# Tuning a minibinder against a DUF4388 domain, step by step

The target was a DUF4388 domain-containing protein from the Patescibacteria group, and the binder was a 91-residue helical miniprotein. Every structure and binding outcome here came from computer prediction, and none was measured in the laboratory.

Target sequence: MRNFNEKKLVSKLDKILKKEFGTNLAFHEFSAGYGIADLVFASNFSFSKKAVRHTPLTDFSSLNIFLTLEEQKKYNLSEIISIFPHLNETEVRKQIKNLVLHGYLDKISKDEFKKVINTKSLSPIKKIIAIEVKLIDHKGGLMQARRYQYFADESYLAILKEAEKNIDIDEFNRHNIGLILFDNETNTIEIRHPKASNAICDNSVSLFAKEMMMSQYLIS

Starting design: MGRFSFDDDNDDAVLSENDFLAYYAQREARRLIRLYKMFGDDDDDDKDEILKLLRYILKAAKRRDANSSSSALRSKLRILASIRRLLFSSS

The starting design lay against a largely helical surface. The binder's first helix and following loop ran along target residues 47 to 53, forming salt bridges and backbone hydrogen bonds. Its second helix set aromatic rings around target Val52 and offered polar groups to target Thr55. Its fourth helix stretched from target Tyr217 to target Lys97.

Each step altered the best design so far, called the template, and was compared with it. Below, residues belong to the binder unless marked as the target's.

## 1. Glu28Leu

Glu28, in the second helix, hydrogen-bonded to target Thr55. The binder bearing Glu28Leu underperformed the template in the prediction. Leucine rested against the threonine but could not bond to it, and Arg31 lost its own bond there, although Arg84 gained one. The threonine's hydroxyl probably suited a polar partner better.

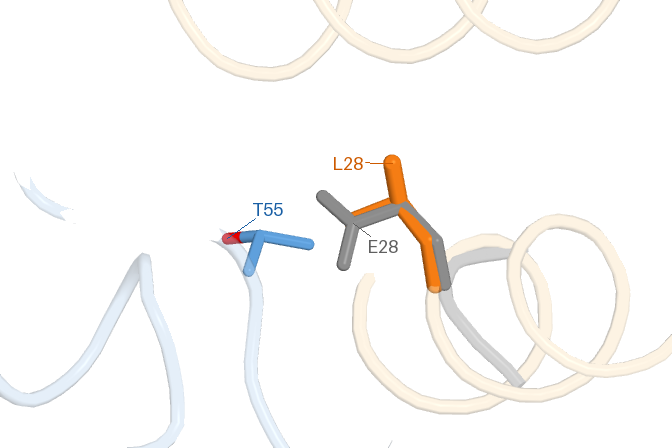
Glu28Leu beside target Thr55, with the old side chain gray, the new one orange and target residues blue. In every panel, a dashed line is a polar contact in that particular model; only those that persist from model to model count as bonds in the text.

## 2. Leu15Phe

Leu15, in the first loop, made a backbone hydrogen bond with target Phe47 and leaned on target Lys49. Checked in silico, Leu15Phe looked like a downgrade. The ring kept both interactions and added contact with target Phe47 and Ser48. The contacts did not explain the loss, a reminder that touching more surface need not mean fitting better.

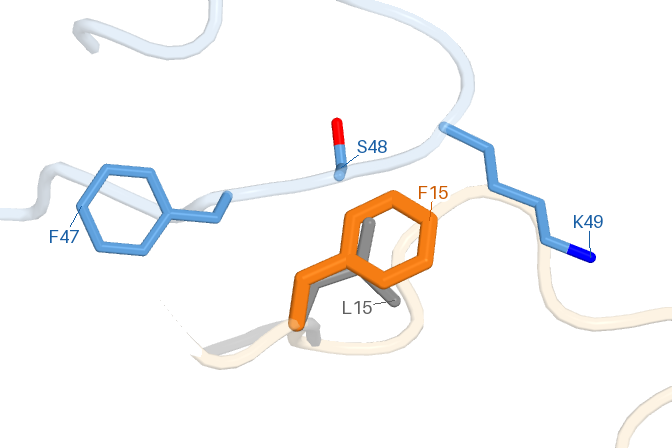
Leu15Phe with target Phe47, Ser48 and Lys49.

## 3. Arg84Ala

Arg84, in the fourth helix, lay against target Thr55, Leu101 and His102 and hydrogen-bonded to the histidine. The Arg84Ala mutant was expected to bind far less avidly than the template. Alanine made no lasting contact, and Arg27 and Arg31 rearranged their bonds to the target's backbone. A methyl group was presumably too short to replace arginine's stem and had no substitute for its polar tip.

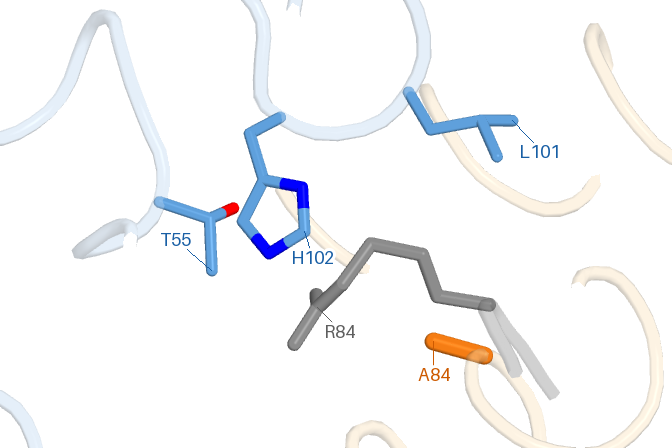
Arg84Ala with target Thr55, Leu101 and His102.

## 4. Arg84Lys

The same arginine, with its bond to target His102, became lysine, which kept the positive charge. The substitution reduced predicted affinity, though less severely than alanine had. Lysine bonded to target Thr55 and left target Leu101 and His102, while Glu28 lost its bond to the threonine. Charge alone seemed insufficient without arginine's reach and flat guanidinium group.

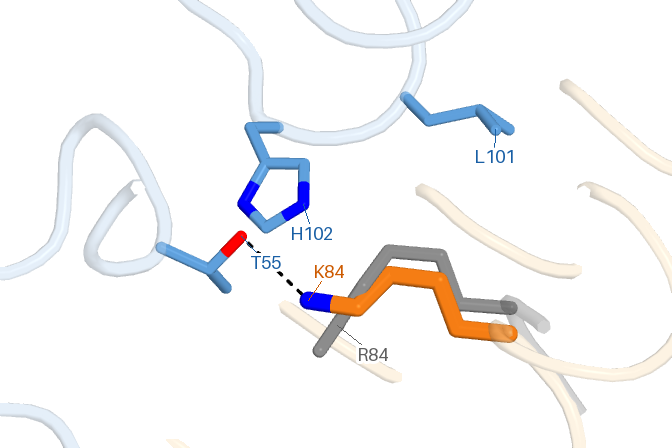
Arg84Lys near target Thr55, Leu101 and His102.

## 5. Tyr24Phe

Tyr24, in the second helix, touched target Val52 and Leu218 and hydrogen-bonded to the backbone of target His54. The binder bearing Tyr24Phe was predicted to outperform the template, and it became the new one.

Phenylalanine gave up the hydrogen bond, kept the nonpolar contacts and also settled against target His54, Thr55 and Pro56. A buried hydroxyl must repay the cost of leaving water, and this one may not have done so. Removing it apparently let the ring sit more snugly.

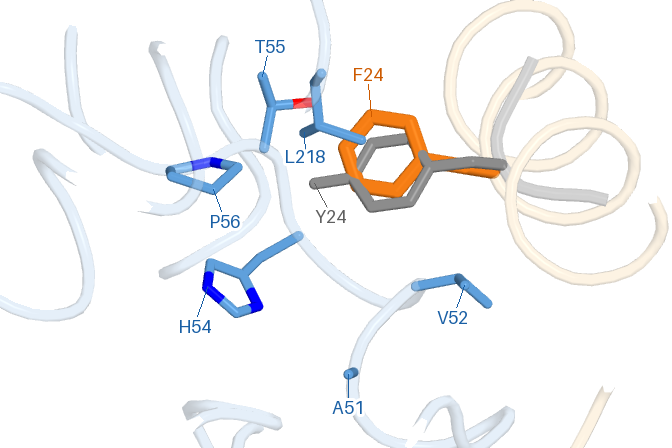
Tyr24Phe among target Ala51, Val52, His54, Thr55, Pro56 and Leu218.

## 6. Ser16Pro and Arg31Tyr

Ser16, in the loop, only grazed target Phe47. Arg31, in the second helix, bonded to target Thr55 and the backbone of target Arg53, and lay against target His102 and Gly103. In silico, Ser16Pro with Arg31Tyr looked like a large downgrade.

Neither new residue engaged the target, and Arg84 lost its bond to target His102. Losing Arg31's network was a plausible cause, but proline could also have strained the loop, and the two were not tested separately.

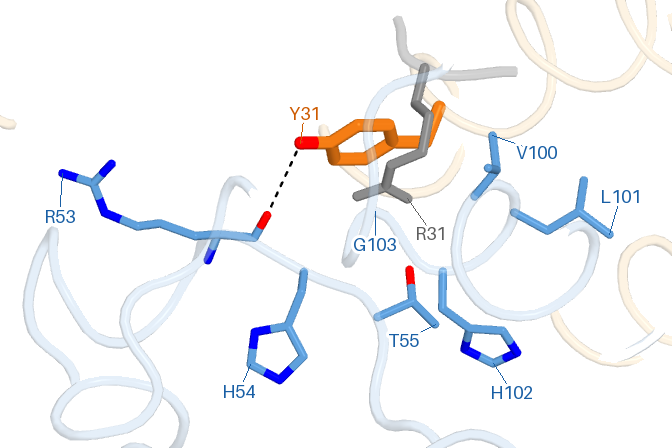
Arg31Tyr near target Arg53, Thr55, His102 and Gly103.

## 7. Arg84Met

In the current template, Arg84 still touched target Leu101 and bonded to target His102. The Arg84Met mutant was predicted to bind much less avidly than the template. No reliable bound arrangement emerged, so its contacts could not be read. Together with alanine and lysine, this long but uncharged residue suggested that the site needed both a positive charge and arginine's particular shape.

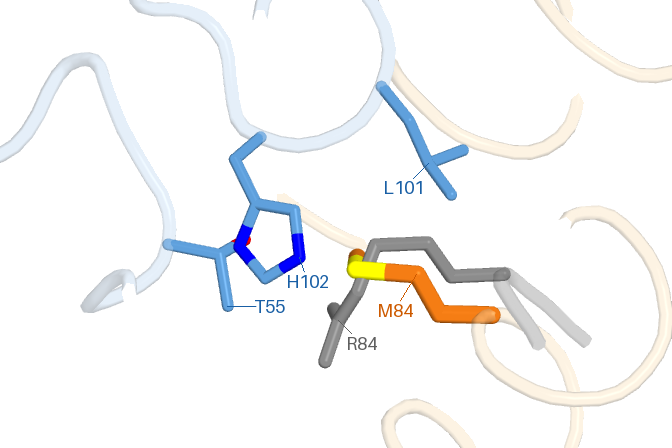
Arg84Met with target Thr55, Leu101 and His102.

## 8. Glu28Ile

Glu28 now rested against target Thr55 as well as bonding to it. The Glu28Ile substitution lowered computed affinity. Isoleucine preserved the touch but not the hydrogen bond, as leucine had, which strengthened the inference that nonpolar contact could not replace glutamate here.

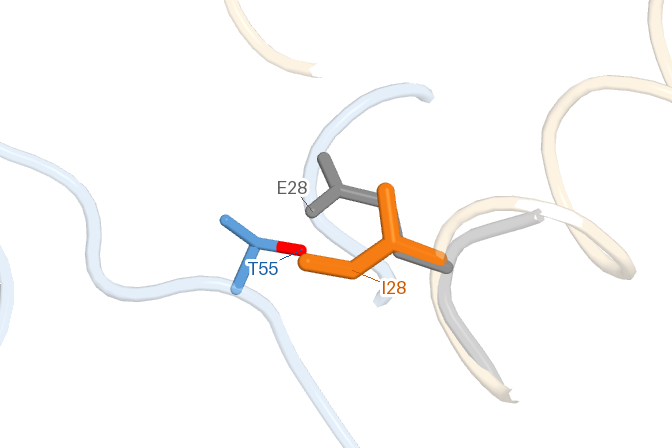
Glu28Ile beside target Thr55.

## 9. Leu15Gln and Phe20Tyr

Leu15 held the loop against target Phe47 and Lys49, while Phe20, in the second helix, nestled among target Phe47, Ala51, Val52 and Met214. The binder bearing Leu15Gln and Phe20Tyr fell short of the template in the prediction.

Glutamine lost hold of the target, backbone bond included, and tyrosine retained only target Phe47 and Val52. Both changes put polar groups into largely nonpolar surroundings, so either could have been responsible.

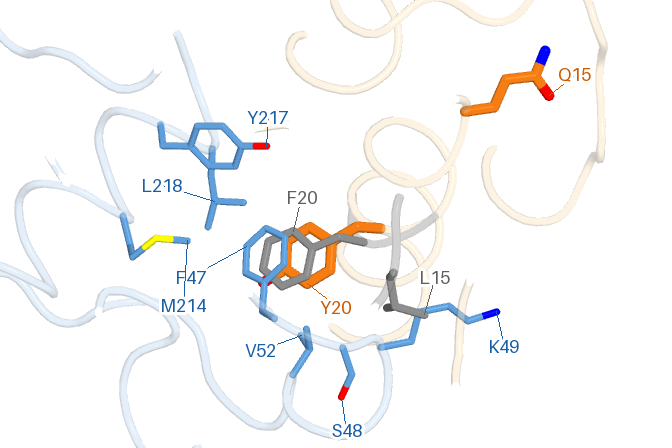
Leu15Gln and Phe20Tyr near target Phe47, Lys49, Val52 and Met214.

## 10. Ala13Glu and Ala60Thr

Ala13, in the loop, brushed target residues 47 to 49, and Ala60, in the third helix, had no lasting contact. Checked in silico, Ala13Glu with Ala60Thr looked like an upgrade, and both were carried forward in the template.

Glu13 lay along target Lys49, making a salt bridge and a backbone hydrogen bond with it. Phe20 gained contact with target Ser48, and Phe24 with target Ala51, while Thr60 stayed off the interface. Pairing opposite charges offered a reasonable explanation, but neither change was isolated, and an indirect effect of threonine remained possible.

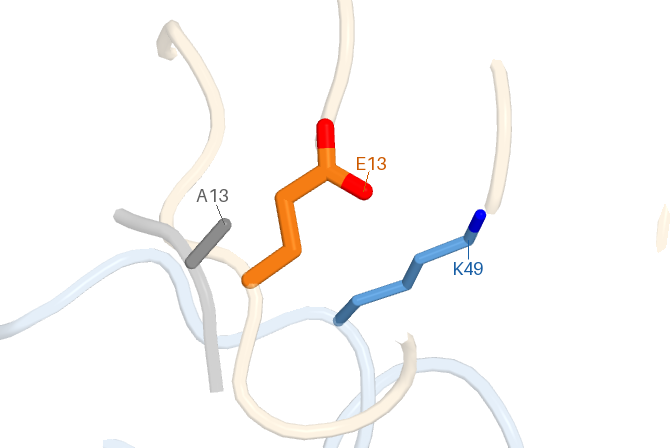
Ala13Glu beside target Lys49.

## 11. Val14Glu and Phe20Trp

Val14, in the loop, lightly touched target Ser46 and Phe47. Phe20 was surrounded by target Phe47, Ser48, Ala51, Val52 and Met214. The Val14Glu and Phe20Trp double mutant was expected to bind far less avidly than the template. It could not be placed on the target with confidence. Tryptophan may have been too bulky, but the new charge could equally have been the cause.

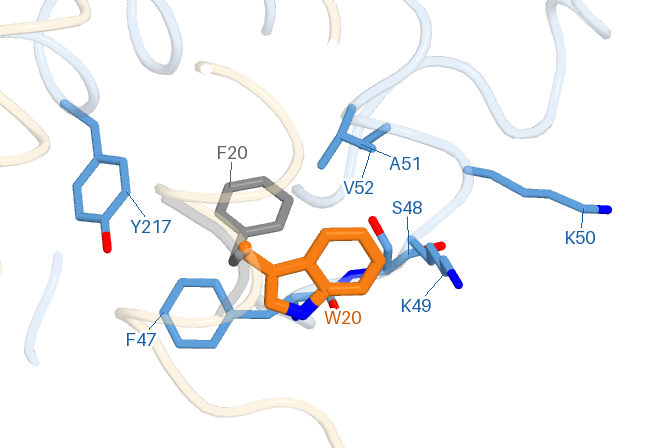
Phe20Trp, laid onto the earlier design's pose, with target residues 47 to 52 and Tyr217.

## 12. Val14Glu

Val14, at the fringe of target Ser46 and Phe47, was next changed alone. The Val14Glu substitution sharply reduced predicted affinity. Glutamate made similarly faint contact, but Glu13 lost its backbone bond to target Lys49, and Phe20 and Phe24 lost their recently gained contacts.

Another negative charge in this acidic stretch may have disturbed the loop's shape. Since this change was so damaging by itself, the previous result could not be pinned on tryptophan.

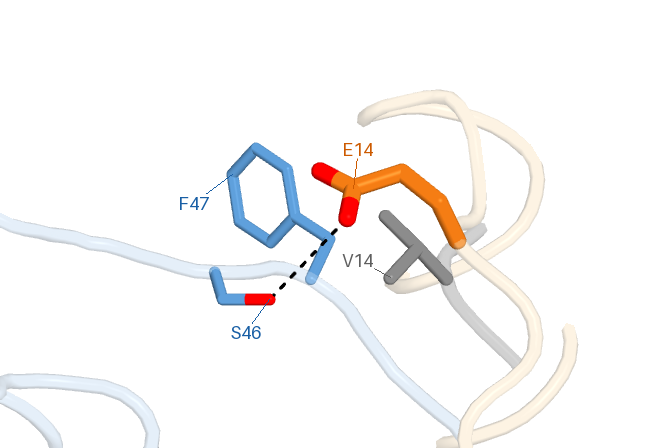
Val14Glu near target Ser46 and Phe47.

## 13. Glu13Ala and Tyr23Phe

Glu13 was paired with target Lys49, and Tyr23, in the second helix, lay against target Lys49 and Val52. The binder bearing Glu13Ala and Tyr23Phe underperformed the template computationally.

The salt bridge vanished, Asp11 took over the backbone bond to the lysine, and Phe23 no longer reached the valine. Both changes removed a polar group near target Lys49, and their shares of the loss could not be separated.

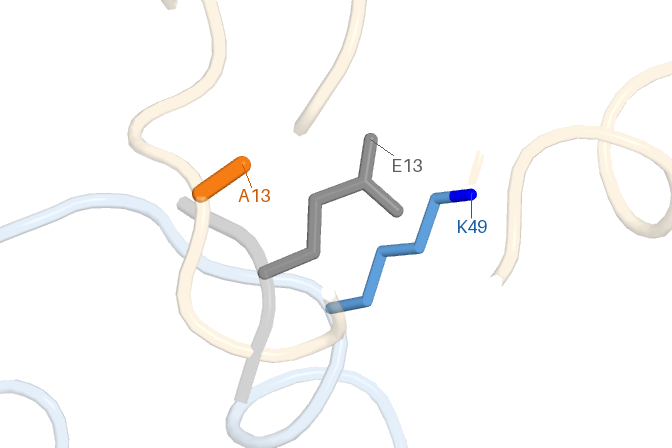
Glu13Ala beside target Lys49.

## 14. Leu15Met

Leu15 still bonded to the backbone of target Phe47 and rested on target Lys49. In silico, Leu15Met looked like a downgrade. Methionine kept these interactions and added contact with the phenylalanine, but Glu13 lost its salt bridge and backbone bond to the lysine. With phenylalanine also disfavored here, leucine's compact, branched shape perhaps seated the loop best.

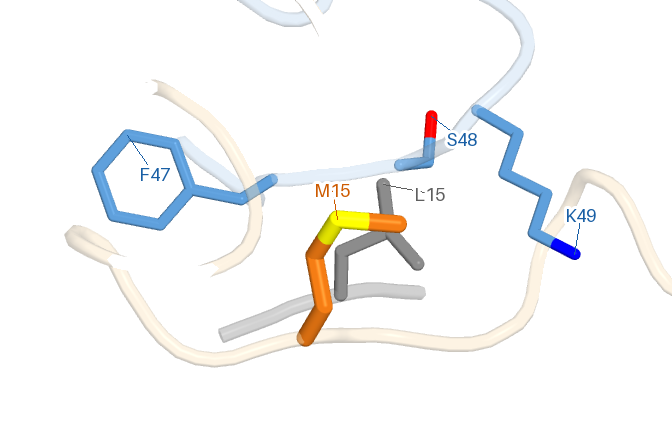
Leu15Met with target Phe47, Ser48 and Lys49.

## 15. Asp9Val and Glu28Gln

Asp9, in the first helix, had no persistent target contact, while Glu28 bonded to target Thr55. The mutant with Asp9Val and Glu28Gln was expected to bind less avidly than the template.

Val9 stayed clear of the target. Gln28 kept the threonine bond and added one to the backbone of target Val52, but Arg31 lost its bond to the threonine. Glutamate's charge may have helped position that arginine, although the accompanying valine left this uncertain.

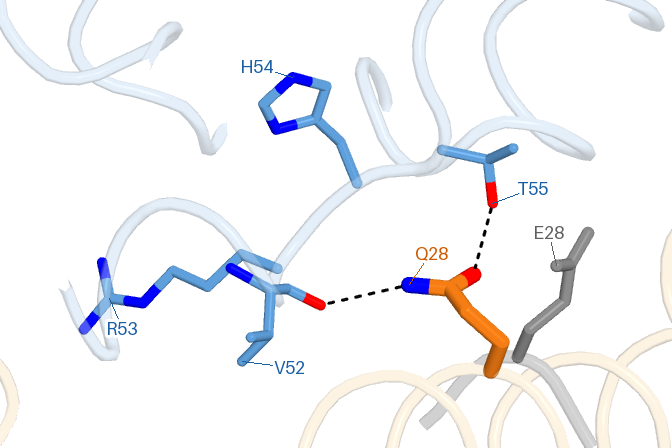
Glu28Gln with target Val52, Arg53, His54 and Thr55.

## 16. Tyr23Phe

Tyr23, lying against target Lys49 and Val52, was changed with Glu13 left in place. The Tyr23Phe substitution reduced modelled affinity. The ring kept both contacts, but Glu13 lost its backbone bond to the lysine, and Phe20 and Phe24 each touched less of the target.

The hydroxyl had no evident bond to the target, so any benefit was probably indirect. The change that had helped at position 24 thus did not transfer to its neighbor, and it could have accounted for the loss in step 13.

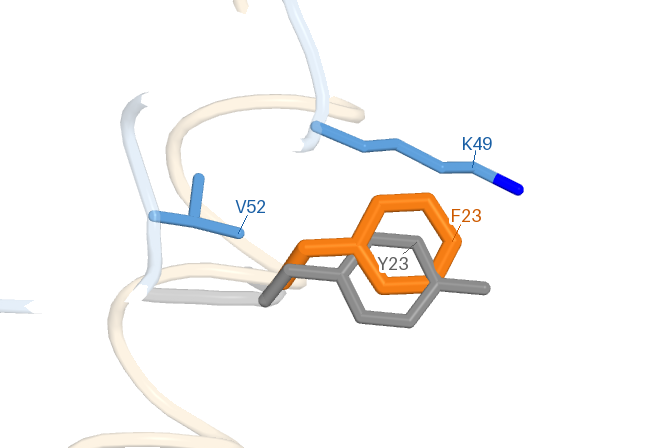
Tyr23Phe with target Lys49 and Val52.

## 17. Asp46Glu

Asp46 sat in the third helix, away from the target. The binder bearing Asp46Glu was predicted to perform like the template, which was retained. Glutamate also stayed out of contact, and the interface shifted little. Lengthening a remote side chain while keeping its charge presumably gave the target little to respond to.

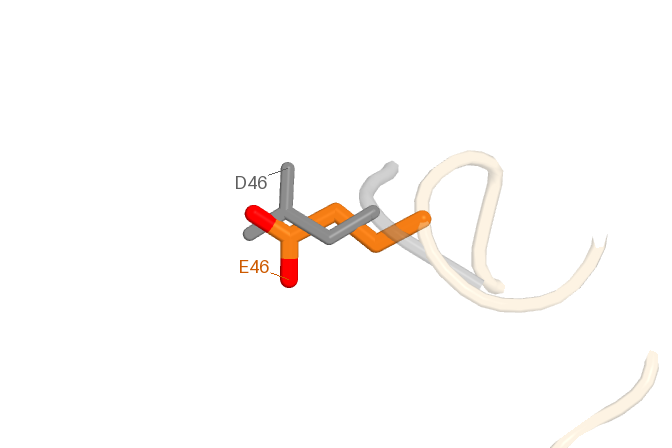
Asp46Glu, with no target residue close enough to be drawn.

## 18. Arg74Glu

Arg74, in the fourth helix, lay along target Tyr217 and hydrogen-bonded to its backbone, its side chain and target Ser220. Checked in silico, Arg74Glu looked like a major downgrade.

Glutamate engaged none of these partners, and the contacts of Phe20 and Phe24 shifted. Shorter, oppositely charged and unable to donate hydrogen bonds from its side chain, it probably could not secure this edge of the interface.

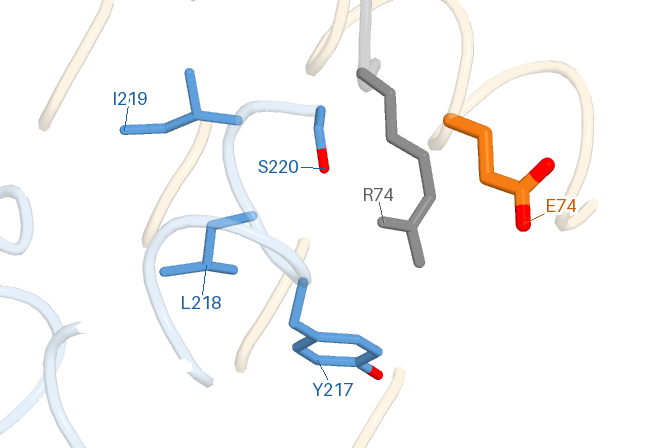
Arg74Glu near target Tyr217, Leu218, Ile219 and Ser220.

## What the predictions favor

The best design carried Ala13Glu, Tyr24Phe and Ala60Thr. It was predicted to bind better than the starting design, with a confidently modelled interface.

Final design: MGRFSFDDDNDDEVLSENDFLAYFAQREARRLIRLYKMFGDDDDDDKDEILKLLRYILKTAKRRDANSSSSALRSKLRILASIRRLLFSSS

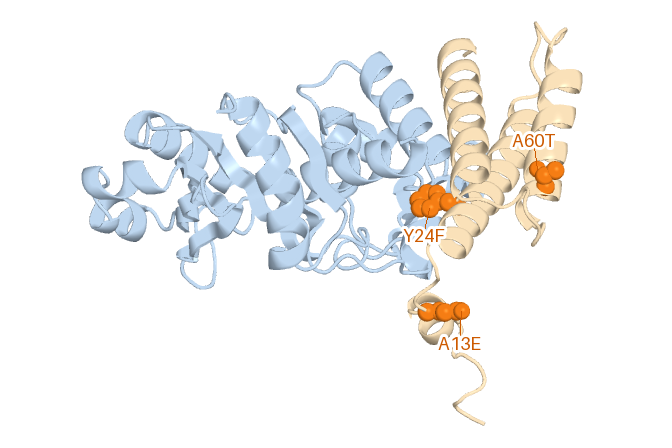
The final complex, with the target pale blue, the binder pale orange and side chains that differ from the start as orange spheres.

The predictions favored an aromatic center around target Val52. Phenylalanine suited position 24, near target Pro56 and Leu218, whereas position 23 preferred tyrosine. Phe20 was worth keeping, though its replacements were only tested alongside other changes.

Around that center, they favored long polar side chains: Arg84 at target His102, Arg74 at target Tyr217 and Ser220, and Glu28 at target Thr55. Arg31 probably belonged to this group too. Leu35, Leu87 and Phe88 covered target Leu101, but were never varied.

Along target residues 47 to 49, the favored loop had backbone hydrogen bonds, leucine at 15, valine at 14 and, less certainly, glutamate at 13 facing target Lys49. The predictions argued against an acid at 14 or 74, nonpolar residues at 28, phenylalanine or methionine at 15, and replacing Arg84 even with lysine.